# Mutating a minibinder against a bacterial thiamine pyrophosphate enzyme domain

The target is a bacterial thiamine pyrophosphate enzyme N-terminal TPP-binding domain-containing protein.

Target sequence: MVEKILDALNAHNINMATGVPDGWIVPIINGLSNDDRFDYIAAAREEECFGIAAGIAMSGKRVLVVMQNSGFLNSVGAYTTLCQKYQTPFVCLIAHRGGINDANGYDPNKYRSFEAITRGMNLFVHETTWETIATDIPKAMARSEGAGEPSFVTLTDRPAS

Starting minibinder, 63 residues: MKEENRKFVIESQKLLPAHIKVVGDDKELIRKIRREIREERPTSPEESTVILRRLIEKYAALR

The two are predicted to dock like this:
């Protein structure tokens, strides 16, 4: 339920978000956009999200970044330059498209490339579900702040509700 | 509030190059600046940017 996710975000002072839409994360984006507790900043390209998130995090505030796995693949340079170097804590929620559960978009190259690249970059990646995401995002934010680097949370399934 | 957040996003991004230049690879200075911003307890996004700009100038002068 999107409302439970929004309530959890607000309870943990994650009131800013930026992203690029994907069909699996659009319900969350719509929830953020329609709720006065939040400010959602739509970006034209995924690499812009990391500049936006780095700026917000540098100022000591929490931010949620949302995008599809291919969007991260397009943004690796901006991520390493702006986010890893600065130890900027935030959570990046990834629609992990292209796997066996993606009935409309089976694309094993995209799916496996995301897995290989994030592993090679030694990124913290946690698989979440729609049942646990309201708990997993705040935990990932706390981990990100303790480690001084972003945390990635991946959805491998479309929204159930 | 959204207008204030739009200004905040723009200003925080503009400060990135100067911040990078001041901190370089000094991870302790990066953490120190982030901690000092939080300790000043800014009440708005614009105040956070003002504090950050001031800290960048402070530590640039100390280099």
């Amino acid at each position: 339920m999107v409302e439970k996710i929004l309530d959890a975000l607000n309870a943990h002072n994650i009131n800013m978000a930026t992203g690029v839409p994907d069909g699996w994360i659009v319900p969350i984006i719509n929830g953020l956009s329609n709720d006065d507790r939040f400010d959602y900043i739509a970006a034209a390209r995924e690499e812009e999200c990391f500049g936006i998130a780095a700026g917000i995090a540098m100022s000591g505030k929490r931010v949620l970044v949302v995008m599809q796995n291919s969007g991260f693949l397009n943004s690796v340079g901006a991520y390493t330059t702006l986010c890893q170097k600065y130890q900027t804590p935030f959570v990046c929620l990834i629609a992990h498209r292209g796997g066996i559960n993606d009935a409309n978009g089976y694309d094993p190259n995209k799916y496996r490339s995301f897995e290989a690249i994030t592993r090679g970059m030694n990124l913290f990646v946690h698989e979440t579900t729609w049942e646990t995401i309201a708990t997993d995002i705040p935990k990932a934010m706390a981990r990100s702040e303790g480690a001084g680097e972003p945390s990635f949370v991946t959805l491998t399934d479309r929204p159930a509700s | 509030m959204k207008e204030e957040n739009r200004k905040f996003v723009i200003e925080s991004q503009k400060l990135l190059p100067a911040h990078i230049k001041v901190v370089g690879d000094d991870k302790e200075l990066i953490r120190k600046i982030r901690r000092e911003i939080r300790e000043e307890r800014p009440t708005s996004p614009e105040e956070s940017t003002v504090i950050l700009r001031r800290l960048i100038e402070k530590y640039a002068a100390l280099r």

The site centers on a largely nonpolar helical stretch of the target, from Gly51 to Ser59, that includes Gly55, Ile56 and Met58. Around it lie the target's strand residues Met16, Asp39 and Ile41, the loop residue Lys61, and a patch formed by Lys85, Tyr86 and Gln87.

Every structure and outcome here comes from a prediction model and its scoring of the interface, with no experimental confirmation. Each mutant is built on the best design so far, the incumbent, and compared with it.

## Leucine in place of Gln13, valine in place of Pro17

Both positions lie in the binder's first helix. Their original contacts are unknown, because the starting design cannot be placed reliably on the target.

The mutant comes out ahead in the prediction and becomes the incumbent. Leu13 only grazes target Gly51 and Ile52, and Val17 makes no consistent contact. Removing a proline may steady the helix, though the two mutations cannot be separated.

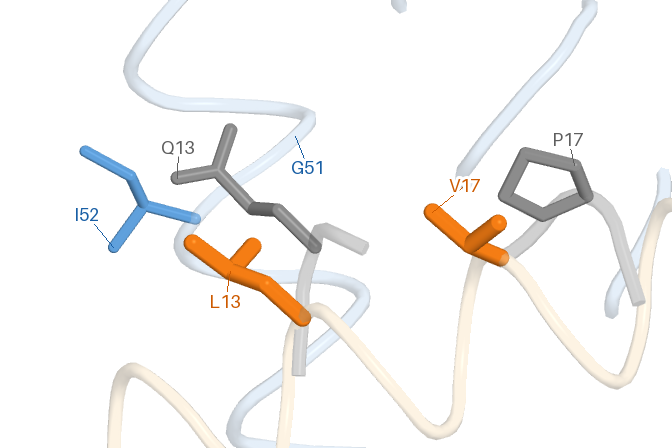
Leucine in place of Gln13 and valine in place of Pro17, with old side chains gray, new ones orange, and target Gly51 and Ile52 blue. In every panel, a dashed line is a polar contact in that particular model; the description keeps to bonds found in a majority of the models.

## Phenylalanine in place of His19

In the first helix, binder His19 rests against target Met58.

The mutation brings a large predicted gain and is kept. Phe19 touches both Met58 and Tyr86 of the target, while some contacts elsewhere shift or drop away. A nonpolar ring probably suits these methionine and tyrosine neighbors better than the polar imidazole does.

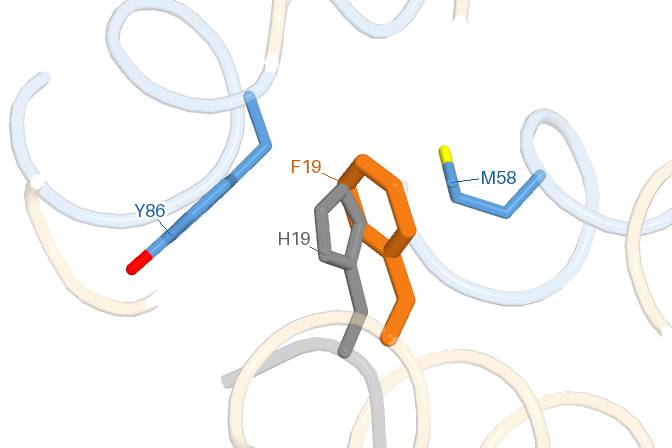
Phenylalanine in place of His19, with target Met58 and Tyr86.

## Phenylalanine in place of Ile37

Ile37, in the binder's second helix, has no lasting contact with the target.

Computed binding goes up, and Phe37 is carried forward. The ring only brushes target Met58, but binder Lys2 gains hydrogen bonds to target Asp36 and Asp39, and binder Asn5 to target Lys61. Other contacts disappear, so the benefit may come from a reseating of the binder.

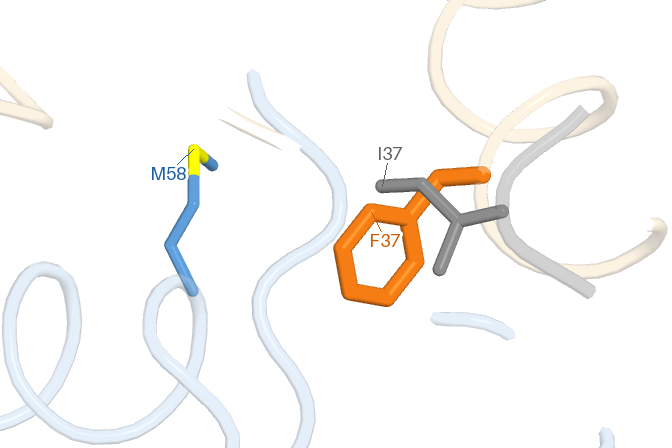
Phenylalanine in place of Ile37, with target Met58.

## Histidine in place of Met1, glutamine in place of Phe8

Met1, at the binder's tip, lies against target Asp39 and Ile41. Phe8, in its first helix, covers target Ile56, Ser59 and Lys61.

This mutant is far inferior by the score and is dropped. His1 has no stable contact, and Gln8 trades the ring's packing for a hydrogen bond to Lys61. The hydrogen bonds just gained by Lys2 and Asn5 also vanish. Lost nonpolar contact at either position could be responsible.

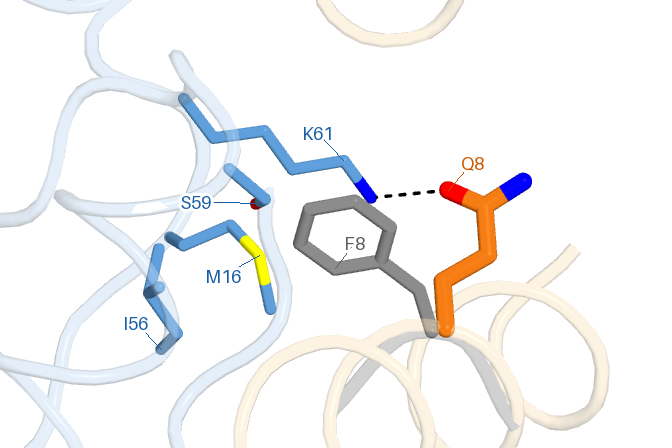
Glutamine in place of Phe8, with target Met16, Ile56, Ser59 and Lys61.

## Leucine in place of Ile30

Binder Ile30, in the second helix, leans on target Lys85 and Tyr86.

The prediction is about level, so isoleucine stays. Leu30 keeps Tyr86 but lets go of Lys85, amid small exchanges elsewhere. The position seems to accept either aliphatic shape.

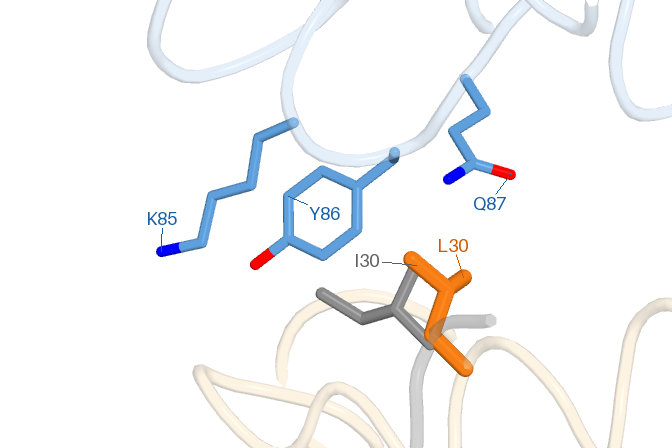
Leucine in place of Ile30, with target Lys85, Tyr86 and Gln87.

## Aspartate in place of Asn5

From the first helix, binder Asn5 sits against target Asp39 and hydrogen-bonds to both it and target Lys61.

Computed binding goes down sharply, and the incumbent stands. Asp5 puts a negative charge beside Asp39, and the backbone of binder Lys2 loses its bond to that residue. Aspartate matches asparagine in size but lacks its hydrogen-bond donor, so repulsion and lost bonding are the likely causes.

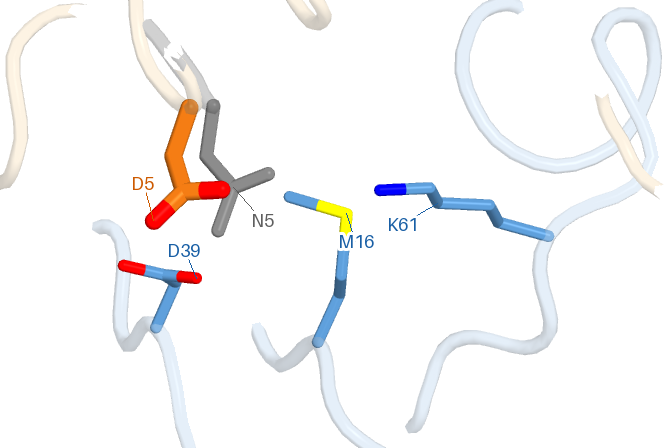
Aspartate in place of Asn5, with target Met16, Asp39 and Lys61.

## Methionine in place of Val9, phenylalanine in place of Pro45

Val9, in the binder's first helix, contacts target Ile41 and Ile56. Pro45, in its third, meets target Gly60 and Lys61.

The result is a large predicted loss, and neither mutation is kept. The binder no longer has a dependable placement. Either larger side chain may crowd a close fit, but there are no contacts to confirm this.

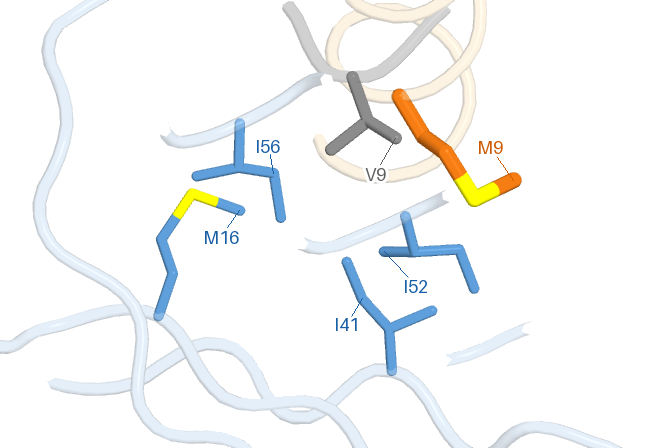
Methionine in place of Val9, with target Met16, Ile41, Ile52 and Ile56.

## Threonine in place of Ser12, glutamate in place of Asp25

Binder Ser12, in the first helix, sits against target Gly55, while the binder's loop residue Asp25 forms a salt bridge with target Lys85.

The pair comes out far behind in the prediction and is discarded. Although each mutation adds just one carbon, the model cannot dock the mutant with confidence. Threonine's branch may not fit against Gly55, or glutamate may misalign the salt bridge.

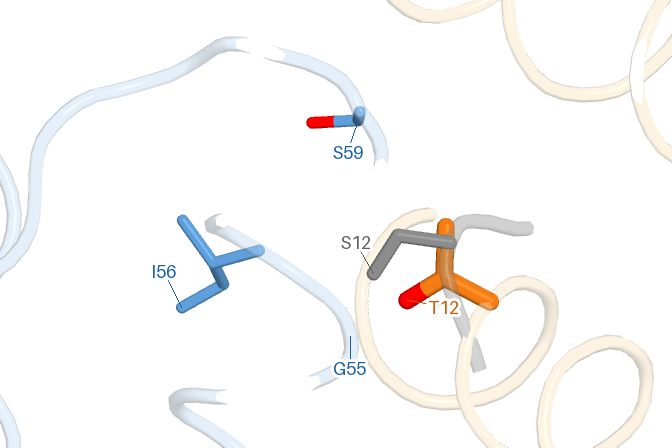
Threonine in place of Ser12, with target Gly55, Ile56 and Ser59.

## Valine in place of Ile33, methionine in place of Arg41

Neither Ile33, in the binder's second helix, nor Arg41, in the following loop, touches the target consistently.

The mutant is superior by the score and takes over as incumbent. The new residues also stay off the target, although binder Val9 now reaches target Met16. The contacts do little to explain the gain or assign it to either mutation.

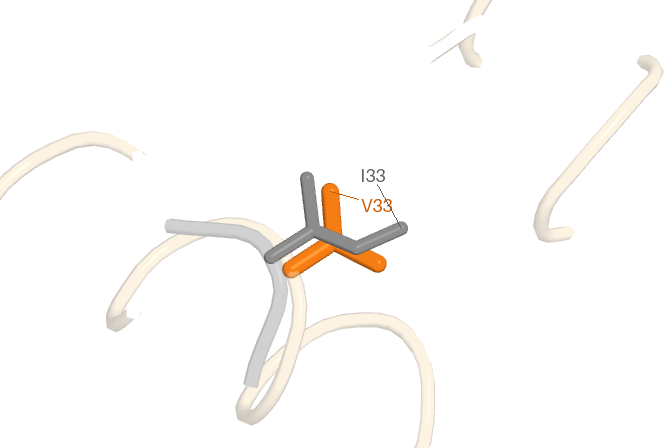
Valine in place of Ile33, with no target residue near enough to be drawn.

## Glutamine in place of Arg31

Arg31, in the binder's second helix, skims target Gln87.

Computed binding is essentially unchanged, and arginine remains. Gln31 makes the same glancing contact, which suggests that the positive charge matters little here.

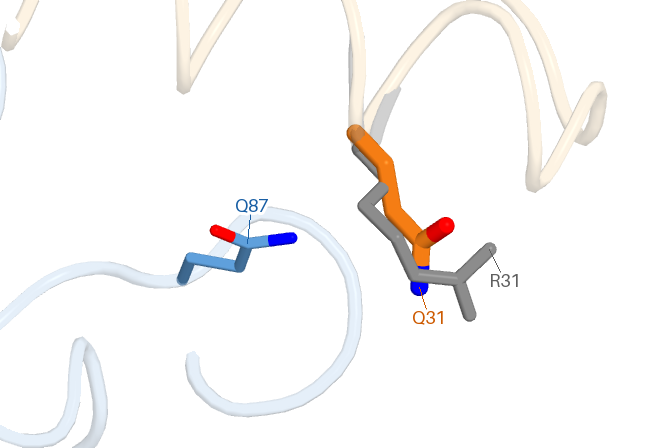
Glutamine in place of Arg31, with target Gln87.

## Phenylalanine in place of Ser12

Here binder Ser12, the first-helix neighbor of target Gly55, is changed alone.

A large predicted loss follows, so serine is retained. No trustworthy bound arrangement emerges. Glycine lets a partner helix come very close to its backbone, and a phenyl ring probably has no room there.

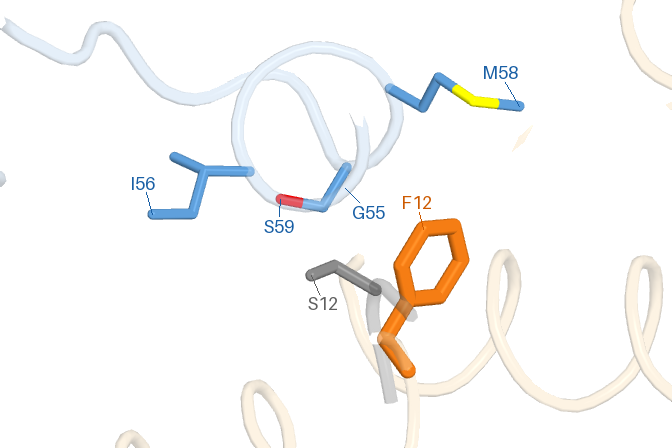
Phenylalanine in place of Ser12, with target Gly55, Ile56, Met58 and Ser59.

## Alanine in place of Leu13, arginine in place of Leu16

In the binder's first helix, Leu13 lightly touches target Gly51, Ile52 and Gly55, and Leu16 lies across target Ala54, Gly55 and Met58.

Computed binding goes down steeply, and the mutant is set aside. Ala13 falls out of contact. Arg16 keeps leucine's partners and hydrogen-bonds to the Gly51 backbone, but binder Val9 loses target Ile56 and binder Arg34 loses target Met58. A charge on this nonpolar surface is plausibly costly, though trimming Leu13 may contribute.

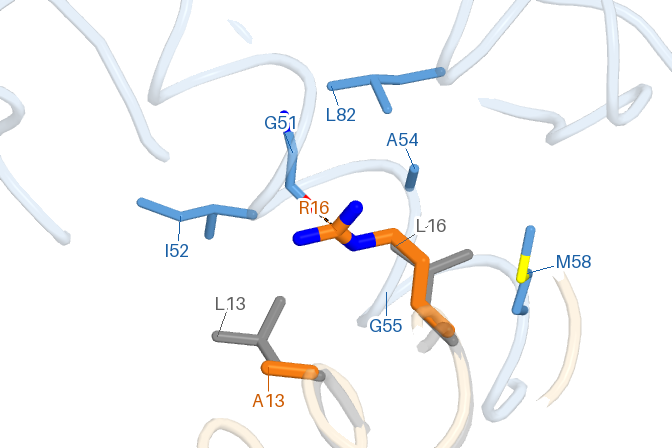
Alanine in place of Leu13 and arginine in place of Leu16, with target Gly51, Ile52, Ala54, Gly55, Met58 and Leu82.

## Leucine in place of Ile30, aspartate in place of Leu52

Binder Ile30 contacts target Lys85 and Tyr86 from the second helix, and binder Leu52 contacts target Met58 from the third.

The mutant is far inferior by the score and goes no further. Its position on the target becomes uncertain. Because Leu30 alone is neutral in an earlier incumbent, suspicion falls on Asp52, which brings a carboxylate into the nonpolar cluster around Met58.

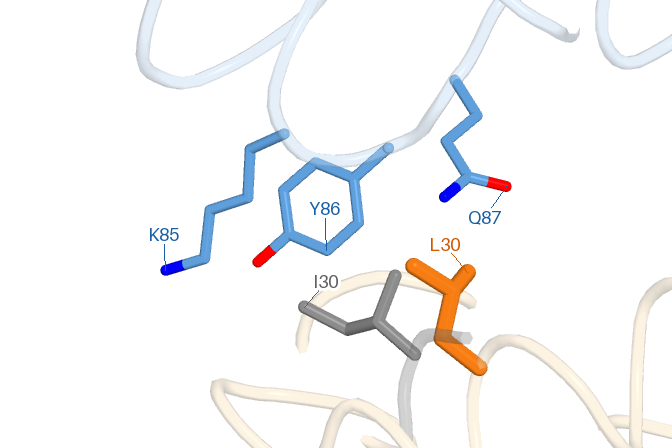
Leucine in place of Ile30, with target Lys85, Tyr86 and Gln87.

## Aspartate in place of Ser12, leucine in place of Arg31

Ser12 of the binder's first helix faces target Gly55, and Arg31 of its second just reaches target Gln87.

This combination comes out well behind in the prediction, a large loss that leaves the incumbent in place. Yet Asp12 gains a hydrogen bond to target Ser59 and a salt bridge with target Lys61, and Leu31 settles against Gln87. Meanwhile binder Asn5 loses Lys61, and binder Met1 and Lys2 lose target Asp39. Asp12 may divert the lysine or be costly to strip of water. New contacts need not add up to a better interface.

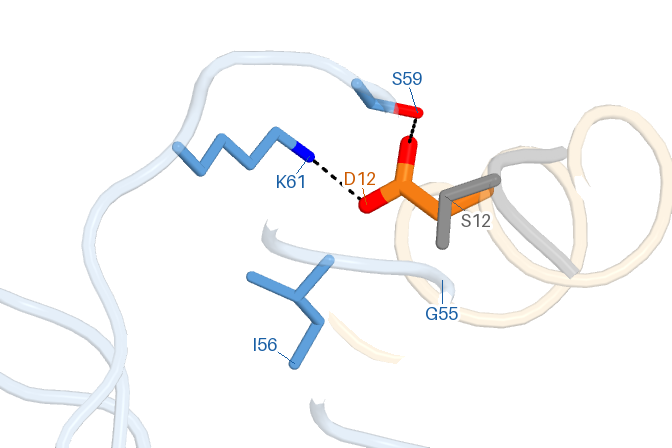
Aspartate in place of Ser12, with target Gly55, Ile56, Ser59 and Lys61.

## Glycine in place of both Ser12 and Pro45

In the binder's first and third helices, Ser12 touches target Gly55 and Pro45 touches target Gly60 and Lys61.

The predicted loss is large, and both original residues stay. The glycines make only faint contact, and binder Asn5, Phe8 and Val9 lose target Lys61, Ile56 and Met16, respectively. Glycine removes packing surface and loosens helices, which could matter at either position.

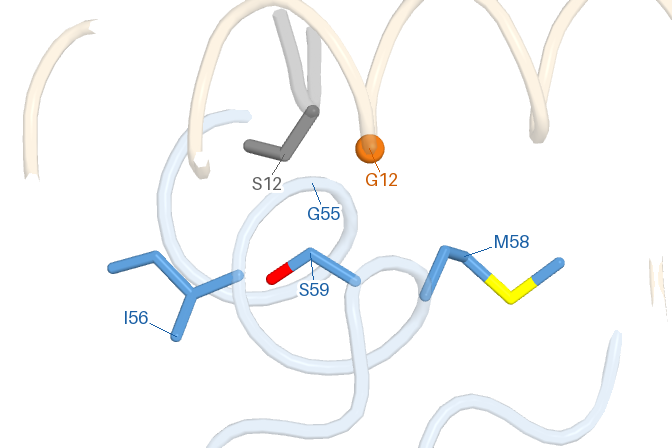
Glycine in place of Ser12, with target Gly55, Ile56, Met58 and Ser59.

## Methionine in place of Leu16, lysine in place of Arg34

Binder Leu16, in the first helix, covers target Ala54, Gly55 and Met58. Binder Arg34, in the second, lies along target Met58 and Gln87 and hydrogen-bonds to the target backbone at Tyr86 and Gln87.

Computed binding goes down, so the incumbent holds. The methionine keeps leucine's contacts, whereas Lys34 gives up Met58 and the Gln87 backbone bond. Binder Arg38 also loses its bond to Gln87. This hints that arginine's branched guanidinium group matters, but the mutant does not isolate it.

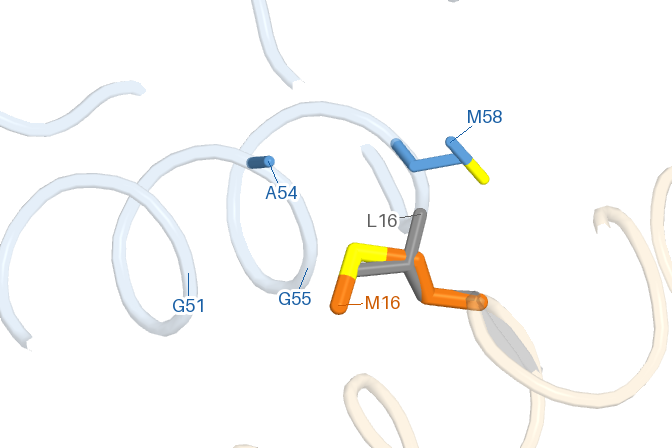
Methionine in place of Leu16, with target Gly51, Ala54, Gly55 and Met58.

## Proline in place of Asn5

Asn5, early in the binder's first helix, bridges target Asp39 and Lys61.

The mutant is inferior by the score and is not adopted. Pro5 still touches Asp39 but makes no hydrogen bonds, and binder Met1 and Lys2 lose contacts nearby. Both replacements at this position point to the value of the amide, and proline's smaller loss may reflect its lack of a repelling charge.

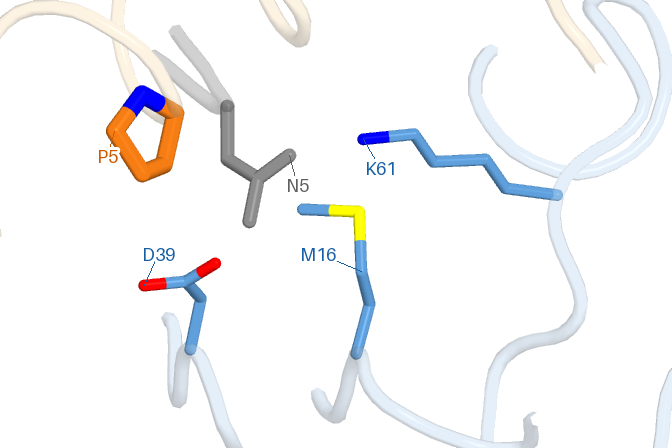
Proline in place of Asn5, with target Met16, Asp39 and Lys61.

## Arginine in place of Ile20

Binder Ile20, late in the first helix, presses on target Tyr86.

The mutation comes out behind in the prediction, and isoleucine is kept. Arg20 reaches target Leu82 as well as Tyr86, but binder Val23 loses Tyr86 and binder Arg34 loses its bond to the target Gln87 backbone. The long, charged chain probably disturbs its neighbors around the tyrosine.

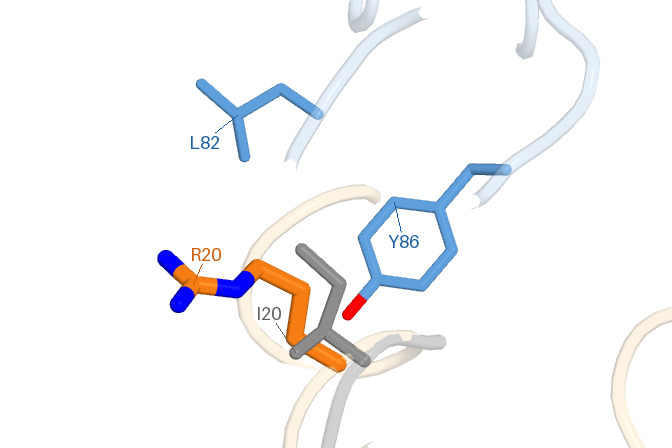
Arginine in place of Ile20, with target Leu82 and Tyr86.

## Leucine in place of Phe8, lysine in place of Phe19

Both rings belong to the binder's first helix. Phe8 contacts target Ile56, Ser59 and Lys61, and Phe19 contacts target Met58 and Tyr86.

The mutant shows a large predicted loss and is rejected. The model finds no convincing way to seat it. The earlier gain from Phe19 makes lysine a likely contributor, although the smaller side chain at position 8 may share the blame.

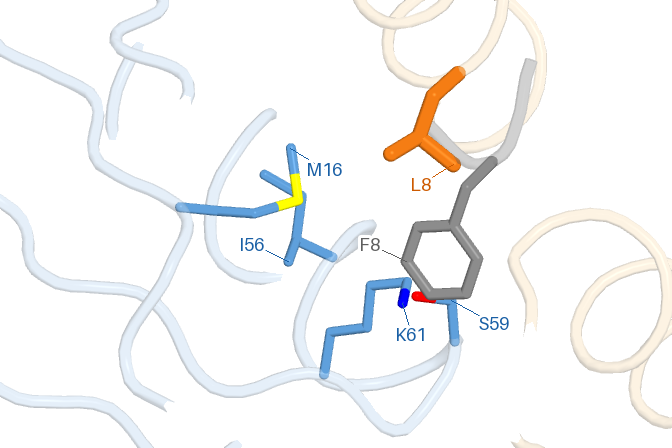
Leucine in place of Phe8, with target Met16, Ile56, Ser59 and Lys61.

## The final design

The best design carries Leu13, Val17, Phe19, Val33, Phe37 and Met41. It is far superior to the start by the score, and its interface is predicted with confidence.

Final sequence: MKEENRKFVIESLKLLVAFIKVVGDDKELIRKVRREFREEMPTSPEESTVILRRLIEKYAALR

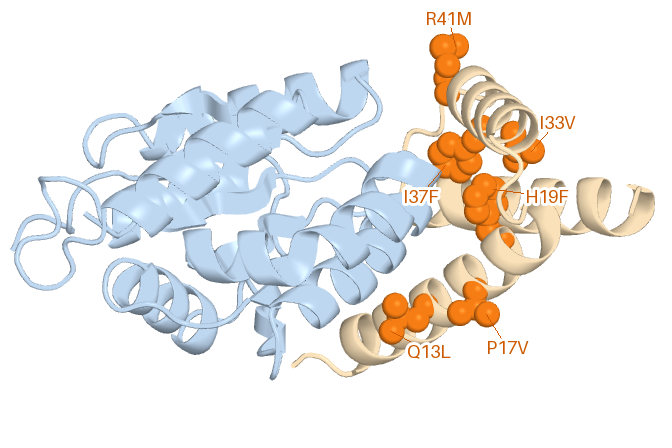
The final complex, with the target pale blue, the binder pale orange, and side chains that differ from the start as orange spheres.

## What this target wants from a binder

The predictions favor nonpolar cover for target Met58 and Tyr86. The clearest evidence is for phenylalanine at binder position 19, which is joined by binder Leu16, Ile20, Val23, Ile30 and Leu52, with Phe37 at the margin. Leucine serves about as well at position 30. Every mutant with a charge at 16, 19, 20 or 52 loses ground, although only position 20 is tested that way alone.

Along the binder's first helix, the predictions favor a small serine at 12 against target Gly55, with Phe8 and Val9 over target Ile56. Bulk at 12 is best avoided, and mutants carrying threonine, aspartate or glycine there also fall behind, each alongside a second mutation. Support for binder Phe8, Val9 and Pro45, and for removing Pro17, likewise rests on paired mutations.

At the polar edges, the favored design has a neutral amide at binder position 5 to link target Asp39 and Lys61, and avoids aspartate or proline there. Less certainly, it benefits from binder Arg34 bonding to the target backbone at Tyr86 and Gln87, and from binder Asp25 pairing with target Lys85. Overall, the predictions favor preserving these interactions over adding new polar contacts at their expense.